A binder to this site on the DUF1330 domain-containing protein from a Flavobacteriales bacterium faces a problem of mixed chemistry. The surface spans helices, strands and loops, and it sets aliphatic and aromatic side chains beside charged ones and exposed backbone. Covering the nonpolar groups releases water, but any polar group buried along with them needs a new partner. Every structure and every effect on binding described here is predicted by computation, and none is measured.

Target sequence: MKAFGIFDVLSIHDEEGMARYREQVVPVVERFGGRYVAVGGPLEPVEGAERPTFPVIIEFPDMDCARAWYGSAEYAELKDLRHRSAHTQAYFLQAII

Starting binder, a 91-residue helical miniprotein: SRRLRRLRAIVRILKRLLRRSRMADVEALRESAEYLERRVDQGDDSPFVVFSLEMLVAIYEVRNRRRRRRGGRRSREDEEEEREIRRLLRA

This is the structural model for those sequences.
């Protein structure tokens, strides 16, 4: 069953760091079977008081691929760079399809 | 401003590349690029607009390489524009 990595970028305080992150992150995600399906928008809020700031959704073939990517040596340096450059929240969500 | 001019140049090049691309899901990327162009034309140069545009370029590059035909099929125009967009991203 497919899995989603659901990220929200709440703020960016080091734009150069995020530029370096984006230079490398897409091919790394794709090496683990991931596919970007949404990047920030267009975003249309429809209800509720809480809403995402800049949502990013990555589809993986299954939860194991998502975990393998997130815990991989290939992503580790990029993950650290993202943590130093932006404030984010994230979780993995298993699909029912 | 110099930042807005740079972003406008990047999005315009990206739109031309997407227009010529044969990747299967290019329409969604084109719509996102048009959205970002509108934001930039309205003076929005926030870190989020910058990051969004940079991510779209990165996604284009990865997906276009996967779907590009063998070597001799890449046009000189595409090569030149891909180099220019990378230069502008580094400026």
């Amino acid at each position: 069953m497919k899995a989603f990595g659901i990220f929200d970028v709440l703020s960016i305080h080091d734009e150069e760091g995020m530029a370096r992150y984006r230079e490398q992150v897409v091919p790394v995600v794709e090496r683990f079977g991931g596919r970007y399906v949404a990047v920030g928008g267009p975003l249309e809020p429809v209800e509720g008081a809480e809403r995402p700031t800049f949502p990013v959704i990555i589809e993986f073939p299954d939860m194991d691929c998502a975990r393998a990517w997130y815990g991989s040596a290939e992503y580790a340096e990029l993950k650290d760079l993202r943590h130093r450059s932006a404030h984010t929240q994230a979780y993995f969500l298993q699909a029912i399809i | 401003s110099r930042r807005l001019r740079r972003l406008r140049a990047i999005v315009r090049i990206l739109k031309r590349l997407l227009r010529r691309s044969r990747m299967a899901d290019v329409e969604a990327l084109r719509e996102s690029a048009e959205y970002l162009e509108r934001r930039v034309d309205q003076g929005d140069d926030s870190p989020f607009v910058v990051f969004s545009l940079e991510m779209l370029v990165a996604i284009y590059e990865v997906r276009n390489r996967r779907r590009r035909r063998r070597g001799g099929r890449r046009s000189r125009e595409d090569e030149e524009e891909e180099r220019e967009i990378r230069r502008l991203l580094r400026a």

The binder presents mainly its third helix to the target. Each mutant is made from the incumbent, the best design so far, and compared with it. Changes always refer to binder residues.

## Mutant 1: positions 48 and 90

F48→Y/R90→E gives a predicted loss. F48, early in the third helix, lies against the target's V9, L10, S11, I12, T53 and F54, whereas tyrosine keeps only T53 and F54. Position 90, in the fourth helix, makes no lasting contact in either form. The added hydroxyl may fit poorly beside the target strand, although the two changes are not tested apart.

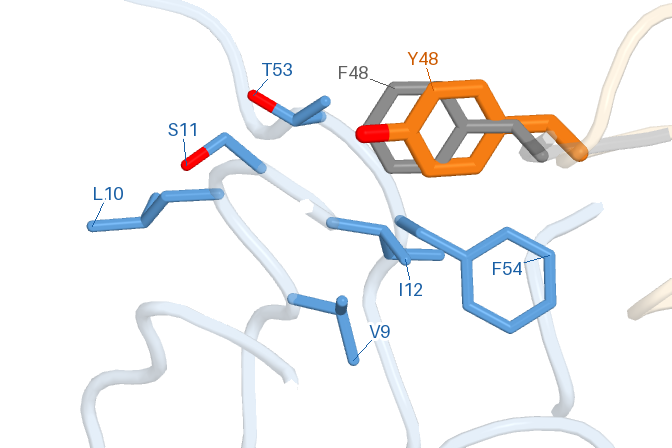
F48→Y beside target V9 to I12, T53 and F54, with the old side chain in gray, the new in orange and target residues in blue. Each close-up shows one of several predicted models, with close polar atoms joined by dashes; some don't hold up in repeat predictions, and the text doesn't count them.

## Mutant 2: positions 50, 58 and 62

With V50→T/A58→V/V62→P, the modelled interface deteriorates sharply, and no reliable binding arrangement emerges. In the incumbent, V50 only grazes target E15, A58 rests on V26, and V62 covers V26, P27 and E30. Proline could disrupt the third helix, and a larger residue at 58 could crowd V26.

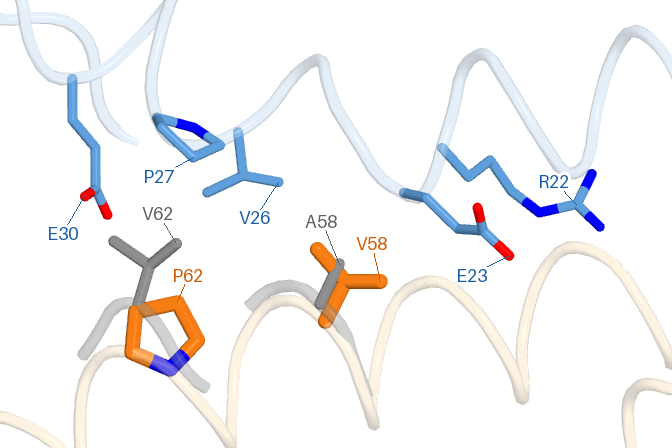
A58→V/V62→P with target R22, E23, V26, P27 and E30.

## Mutant 3: positions 25 and 48

D25→E/F48→H is a better predicted binder and becomes the incumbent. Histidine touches less of the target than phenylalanine, but retains V9, I12 and F54 and adds a hydrogen bond to the V9 backbone. A compact polar ring may suit this strand edge in a way the longer tyrosine does not. The binder's loop residue 25 meanwhile loses its salt bridge to target R35, and neither change can be credited alone.

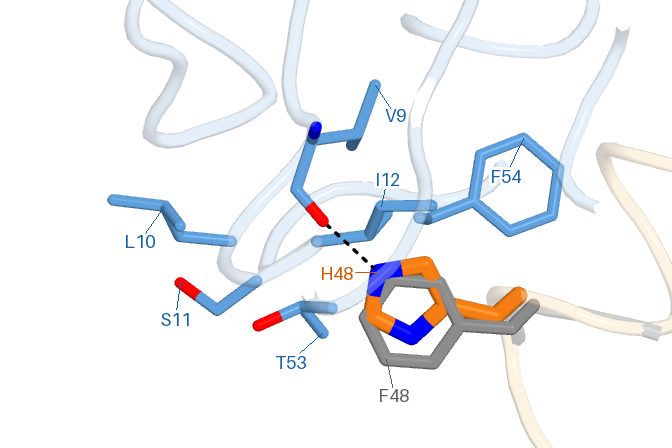
F48→H with target V9 to I12, T53 and F54.

## Mutant 4: positions 32 and 59

S32→A/I59→V is predicted to impair binding. Alanine removes a hydrogen bond from the second helix to the backbone of target G41. Valine, one carbon shorter than isoleucine, still meets target Y36 but no longer reaches V26. Thinner nonpolar packing is a plausible cost, and the return of the salt bridge between binder E25 and target R35 does not rescue the mutant.

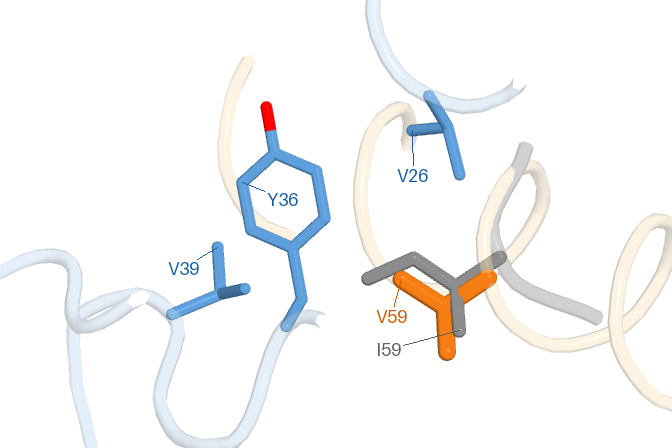
I59→V with target V26, Y36 and V39.

## Mutant 5: positions 3 and 54

R3→Y/E54→P brings a large predicted loss. The first helix gives up its salt bridge to target E15, and position 54, which lay against target A19 and R22, keeps only R22. Nearby, binder P47 loses its packing and H48 trades its hydrogen bond to V9 for one to G40. These shifts suggest that proline, which lacks an amide hydrogen, distorts the third helix.

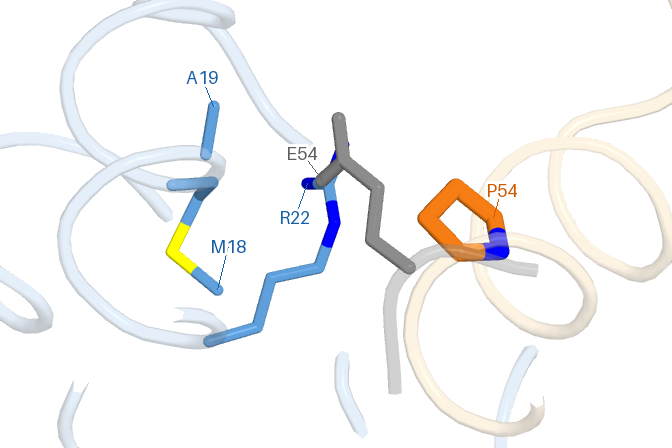
E54→P with target M18, A19 and R22.

## Mutant 6: positions 50 and 66

V50→L/R66→N leaves predicted binding essentially unchanged, and the incumbent stays. Leucine, like valine, only brushes target E15, while asparagine gives up the salt bridge that R66 makes with target E30. That ion pair seems to contribute little, perhaps because water competes for charges at the rim of an interface.

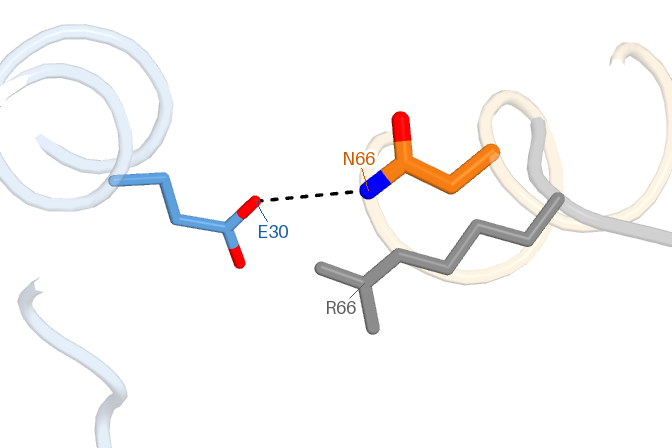
R66→N with target E30.

## Mutant 7: positions 54 and 63

E54→P/R63→S is a far poorer predicted binder, with no dependable placement on the target. Serine replaces an arginine that hydrogen-bonds to the backbone of target Y36, despite lying near the like-charged R35. Proline at 54 has now accompanied a severe loss with different partner changes, which strengthens the suspicion that the helix cannot accommodate it.

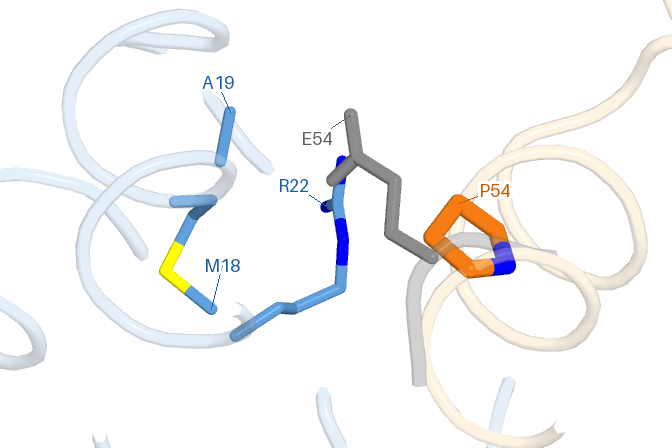
E54→P with target M18, A19 and R22.

## Mutant 8: positions 31 and 54

E31→G/E54→Q is predicted to be about neutral and is not carried forward. Position 31, in the second helix, is only marginally in touch with target P42 before and after. Glutamine preserves the glutamate's packing against target A19 and R22, so a negative charge at 54 appears dispensable when side-chain shape and helical character are retained.

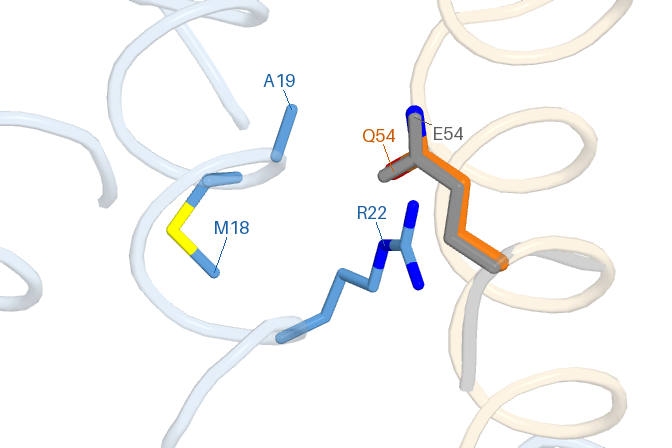
E54→Q with target M18, A19 and R22.

## Mutant 9: positions 32 and 89

S32→L/L89→V yields a predicted gain and becomes the incumbent. Leucine forfeits the hydrogen bond to target G41 and only skims V39 and G41, while position 89 loses a faint contact with target R22. Binder S52 gains a hydrogen bond to the V39 backbone, but this also appears in mutant 4, so the contacts do not readily explain the result. The serine at 32 is evidently not essential.

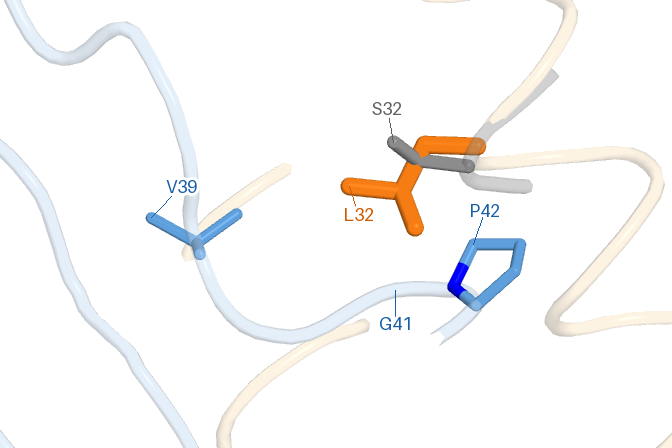
S32→L with target V39, G41 and P42.

## Mutant 10: positions 3 and 55

The modelled interface deteriorates with R3→D/M55→I. Aspartate cannot pair with target E15. M55, in the middle of the third helix, reaches target R22, V25, V26, Y36 and V39, and isoleucine falls short of V25 and Y36. Methionine's long, flexible chain probably fills this hollow better than a branched one, although the charge reversal may share the blame.

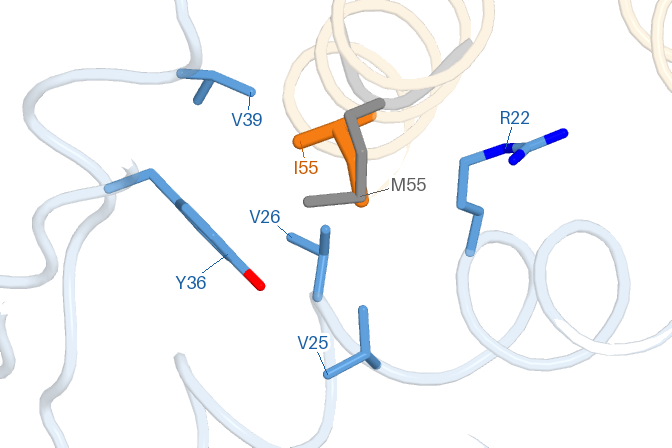
M55→I with target R22, V25, V26, Y36 and V39.

## Mutant 11: positions 3 and 52

R3→E/S52→D is predicted to impair binding severely. The salt bridge to target E15 is again lost. S52, which bonds to the V39 backbone and sits against target F54, gives way to an aspartate that engages G40 and G41 instead. Binder P47 and H48 also lose contacts, suggesting that a carboxylate is hard to bury here and displaces the start of the helix.

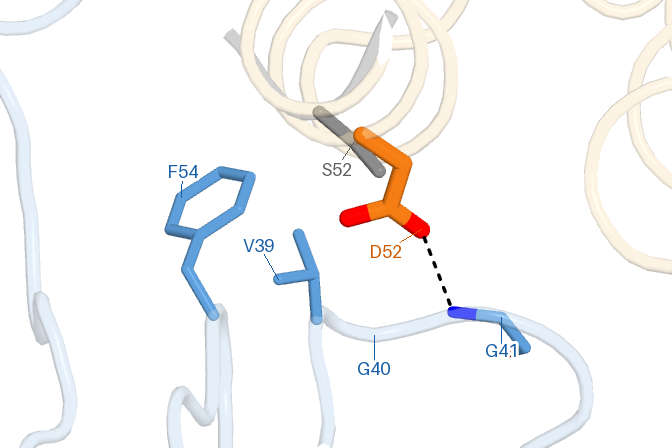
S52→D with target V39, G40, G41 and F54.

## Mutant 12: positions 35 and 52

For Y35→M/S52→D the predicted loss is again large, and the complex cannot be modelled with confidence. The binder's Y35, in the second helix, normally lays its ring over target G41 and P42, a flat contact that methionine may struggle to reproduce. The shared aspartate at 52 is nevertheless the common suspect in this mutant and the previous one.

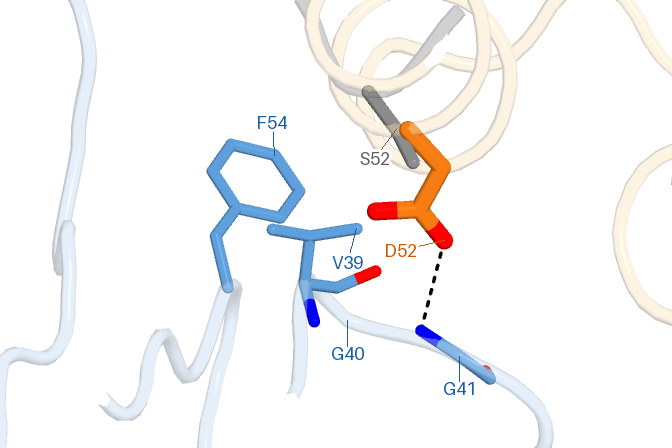
S52→D with target V39, G40, G41 and F54.

## Mutant 13: positions 51 and 59

F51→Y/I59→T is a poorer predicted binder. Tyrosine keeps the contacts with target I12, M18, R22 and F54 and adds V56, while threonine retains only a light touch on V26 and Y36. Shortening residue 59 again coincides with a loss, though placing a hydroxyl in the largely nonpolar pocket around 51 could also be costly.

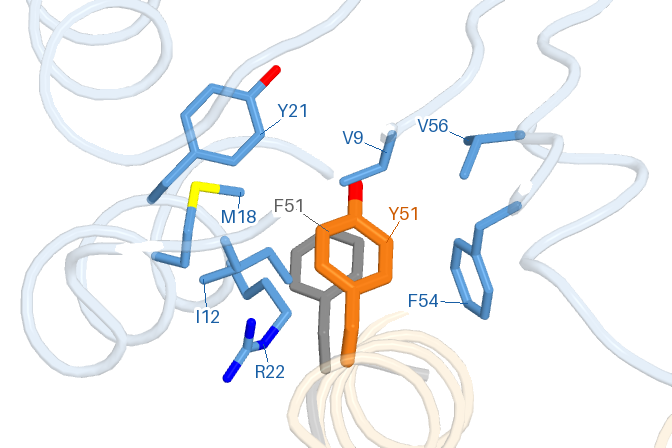
F51→Y with target residues including I12, M18, R22, F54 and V56.

## Mutant 14: positions 50, 54 and 90

V50→K/E54→V/R90→H causes the modelled interface to deteriorate markedly. Valine still touches target R22 but cannot form the salt bridge that E54 makes in this incumbent, and lysine brings a positive charge near the same arginine. H90 gains a hydrogen bond to target E23, while binder R3 loses E15. Since glutamine is tolerated at 54, valine's low helix propensity may matter more than the missing charge.

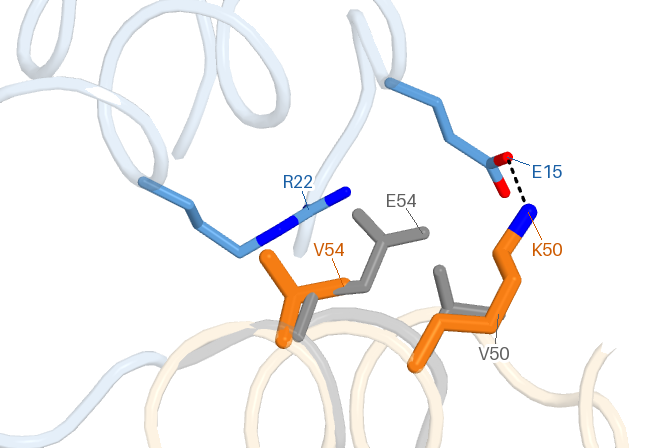
V50→K/E54→V with target E15 and R22.

## Mutant 15: positions 51 and 63

F51→A/R63→I produces a large predicted loss. Alanine keeps target R22 and F54 but abandons I12 and M18, probably leaving a cavity where the ring sat. Isoleucine at 63 makes no persistent contact, so the hydrogen bond to the backbone of target Y36 disappears too. Either could contribute substantially.

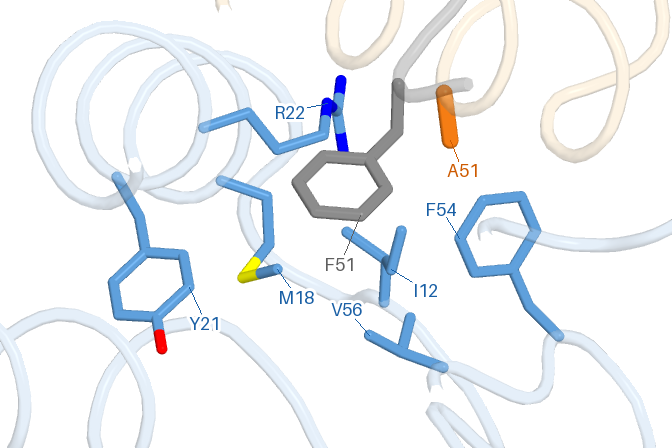
F51→A with target I12, M18, Y21, R22, F54 and V56.

## Mutant 16: positions 32, 35 and 59

L32→Y/Y35→K/I59→V is a much poorer predicted binder, for which no credible complex is obtained. The changes add bulk beside target V39 and G41, replace the ring over G41 and P42 with a charged chain, and shorten the residue facing V26 and Y36. Their separate effects cannot be resolved.

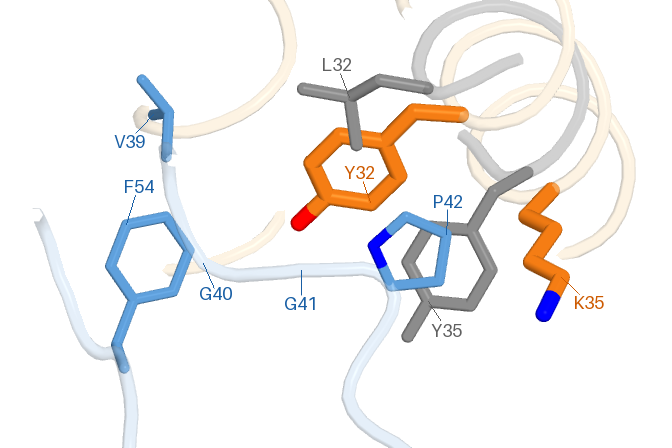
L32→Y/Y35→K with target V39 to P42 and F54.

## Mutant 17: positions 3, 62 and 70

R3→N/V62→S/R70→A is predicted to improve binding and becomes the incumbent. Serine exchanges valine's packing on target V26, P27 and E30 for a hydrogen bond to E30, which may better suit this polar edge. Position 70 has no stable contact either way. Binder F51 now reaches target V56, and binder E25 pairs with target R35. Asparagine loses the salt bridge to target E15, so that loss alone is unlikely to explain the earlier results at position 3.

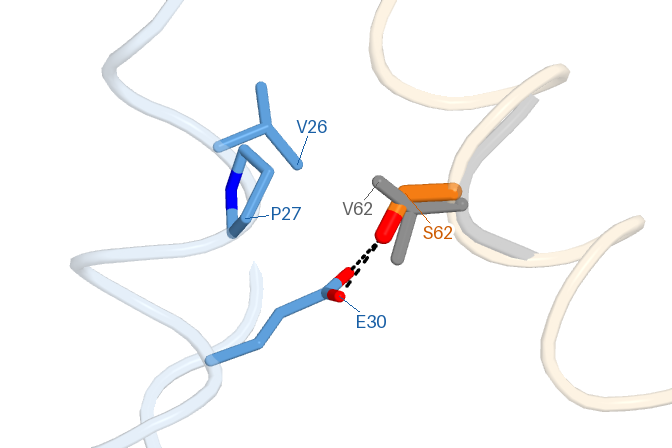
V62→S with target V26, P27 and E30.

## What the target asks of a binder

The best design overall combines mutants 3, 9 and 17, and so carries R3→N/D25→E/S32→L/F48→H/V62→S/R70→A/L89→V. It is a far better predicted binder than the starting design, and its interface is modelled with confidence.

Final sequence: SRNLRRLRAIVRILKRLLRRSRMAEVEALRELAEYLERRVDQGDDSPHVVFSLEMLVAIYESRNRRRRRAGGRRSREDEEEEREIRRLVRA

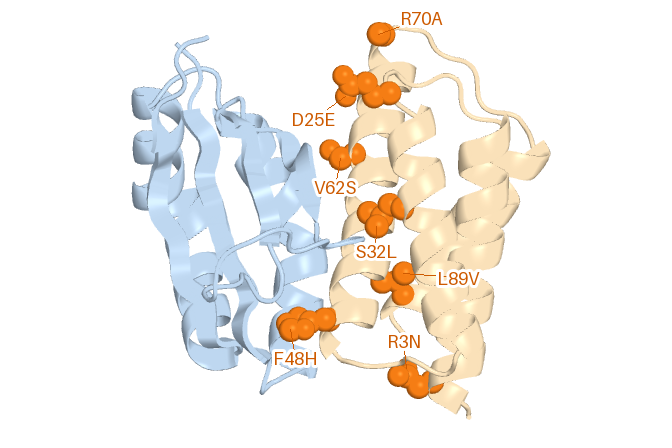
The whole final complex, with the target in pale blue, the binder in pale orange and side chains that differ from the start as orange spheres.

Because changes are tested in combination, preferences at single positions remain inferences. The predictions favor an intact third helix with a nonpolar core: phenylalanine at 51 among target I12, M18 and F54, methionine at 55 reaching V25, V26, Y36 and V39, and isoleucine at 59 against Y36. On the second helix, they favor keeping the ring of binder Y35 over target G41 and P42.

Around this core, the predictions favor neutral hydrogen-bonding side chains, with histidine at 48 for the backbone of target V9, serine at 52 for that of V39, and serine at 62 for the E30 side chain. Binder R63, which bonds to the backbone of target Y36, seems worth keeping, and position 54 accepts glutamate or glutamine against target R22. The peripheral salt bridges from binder positions 3 and 66 appear expendable. The predictions weigh against proline within the third helix, aspartate at 52, valine at 54, tyrosine at 48, and core side chains too short to reach the target's nonpolar surface.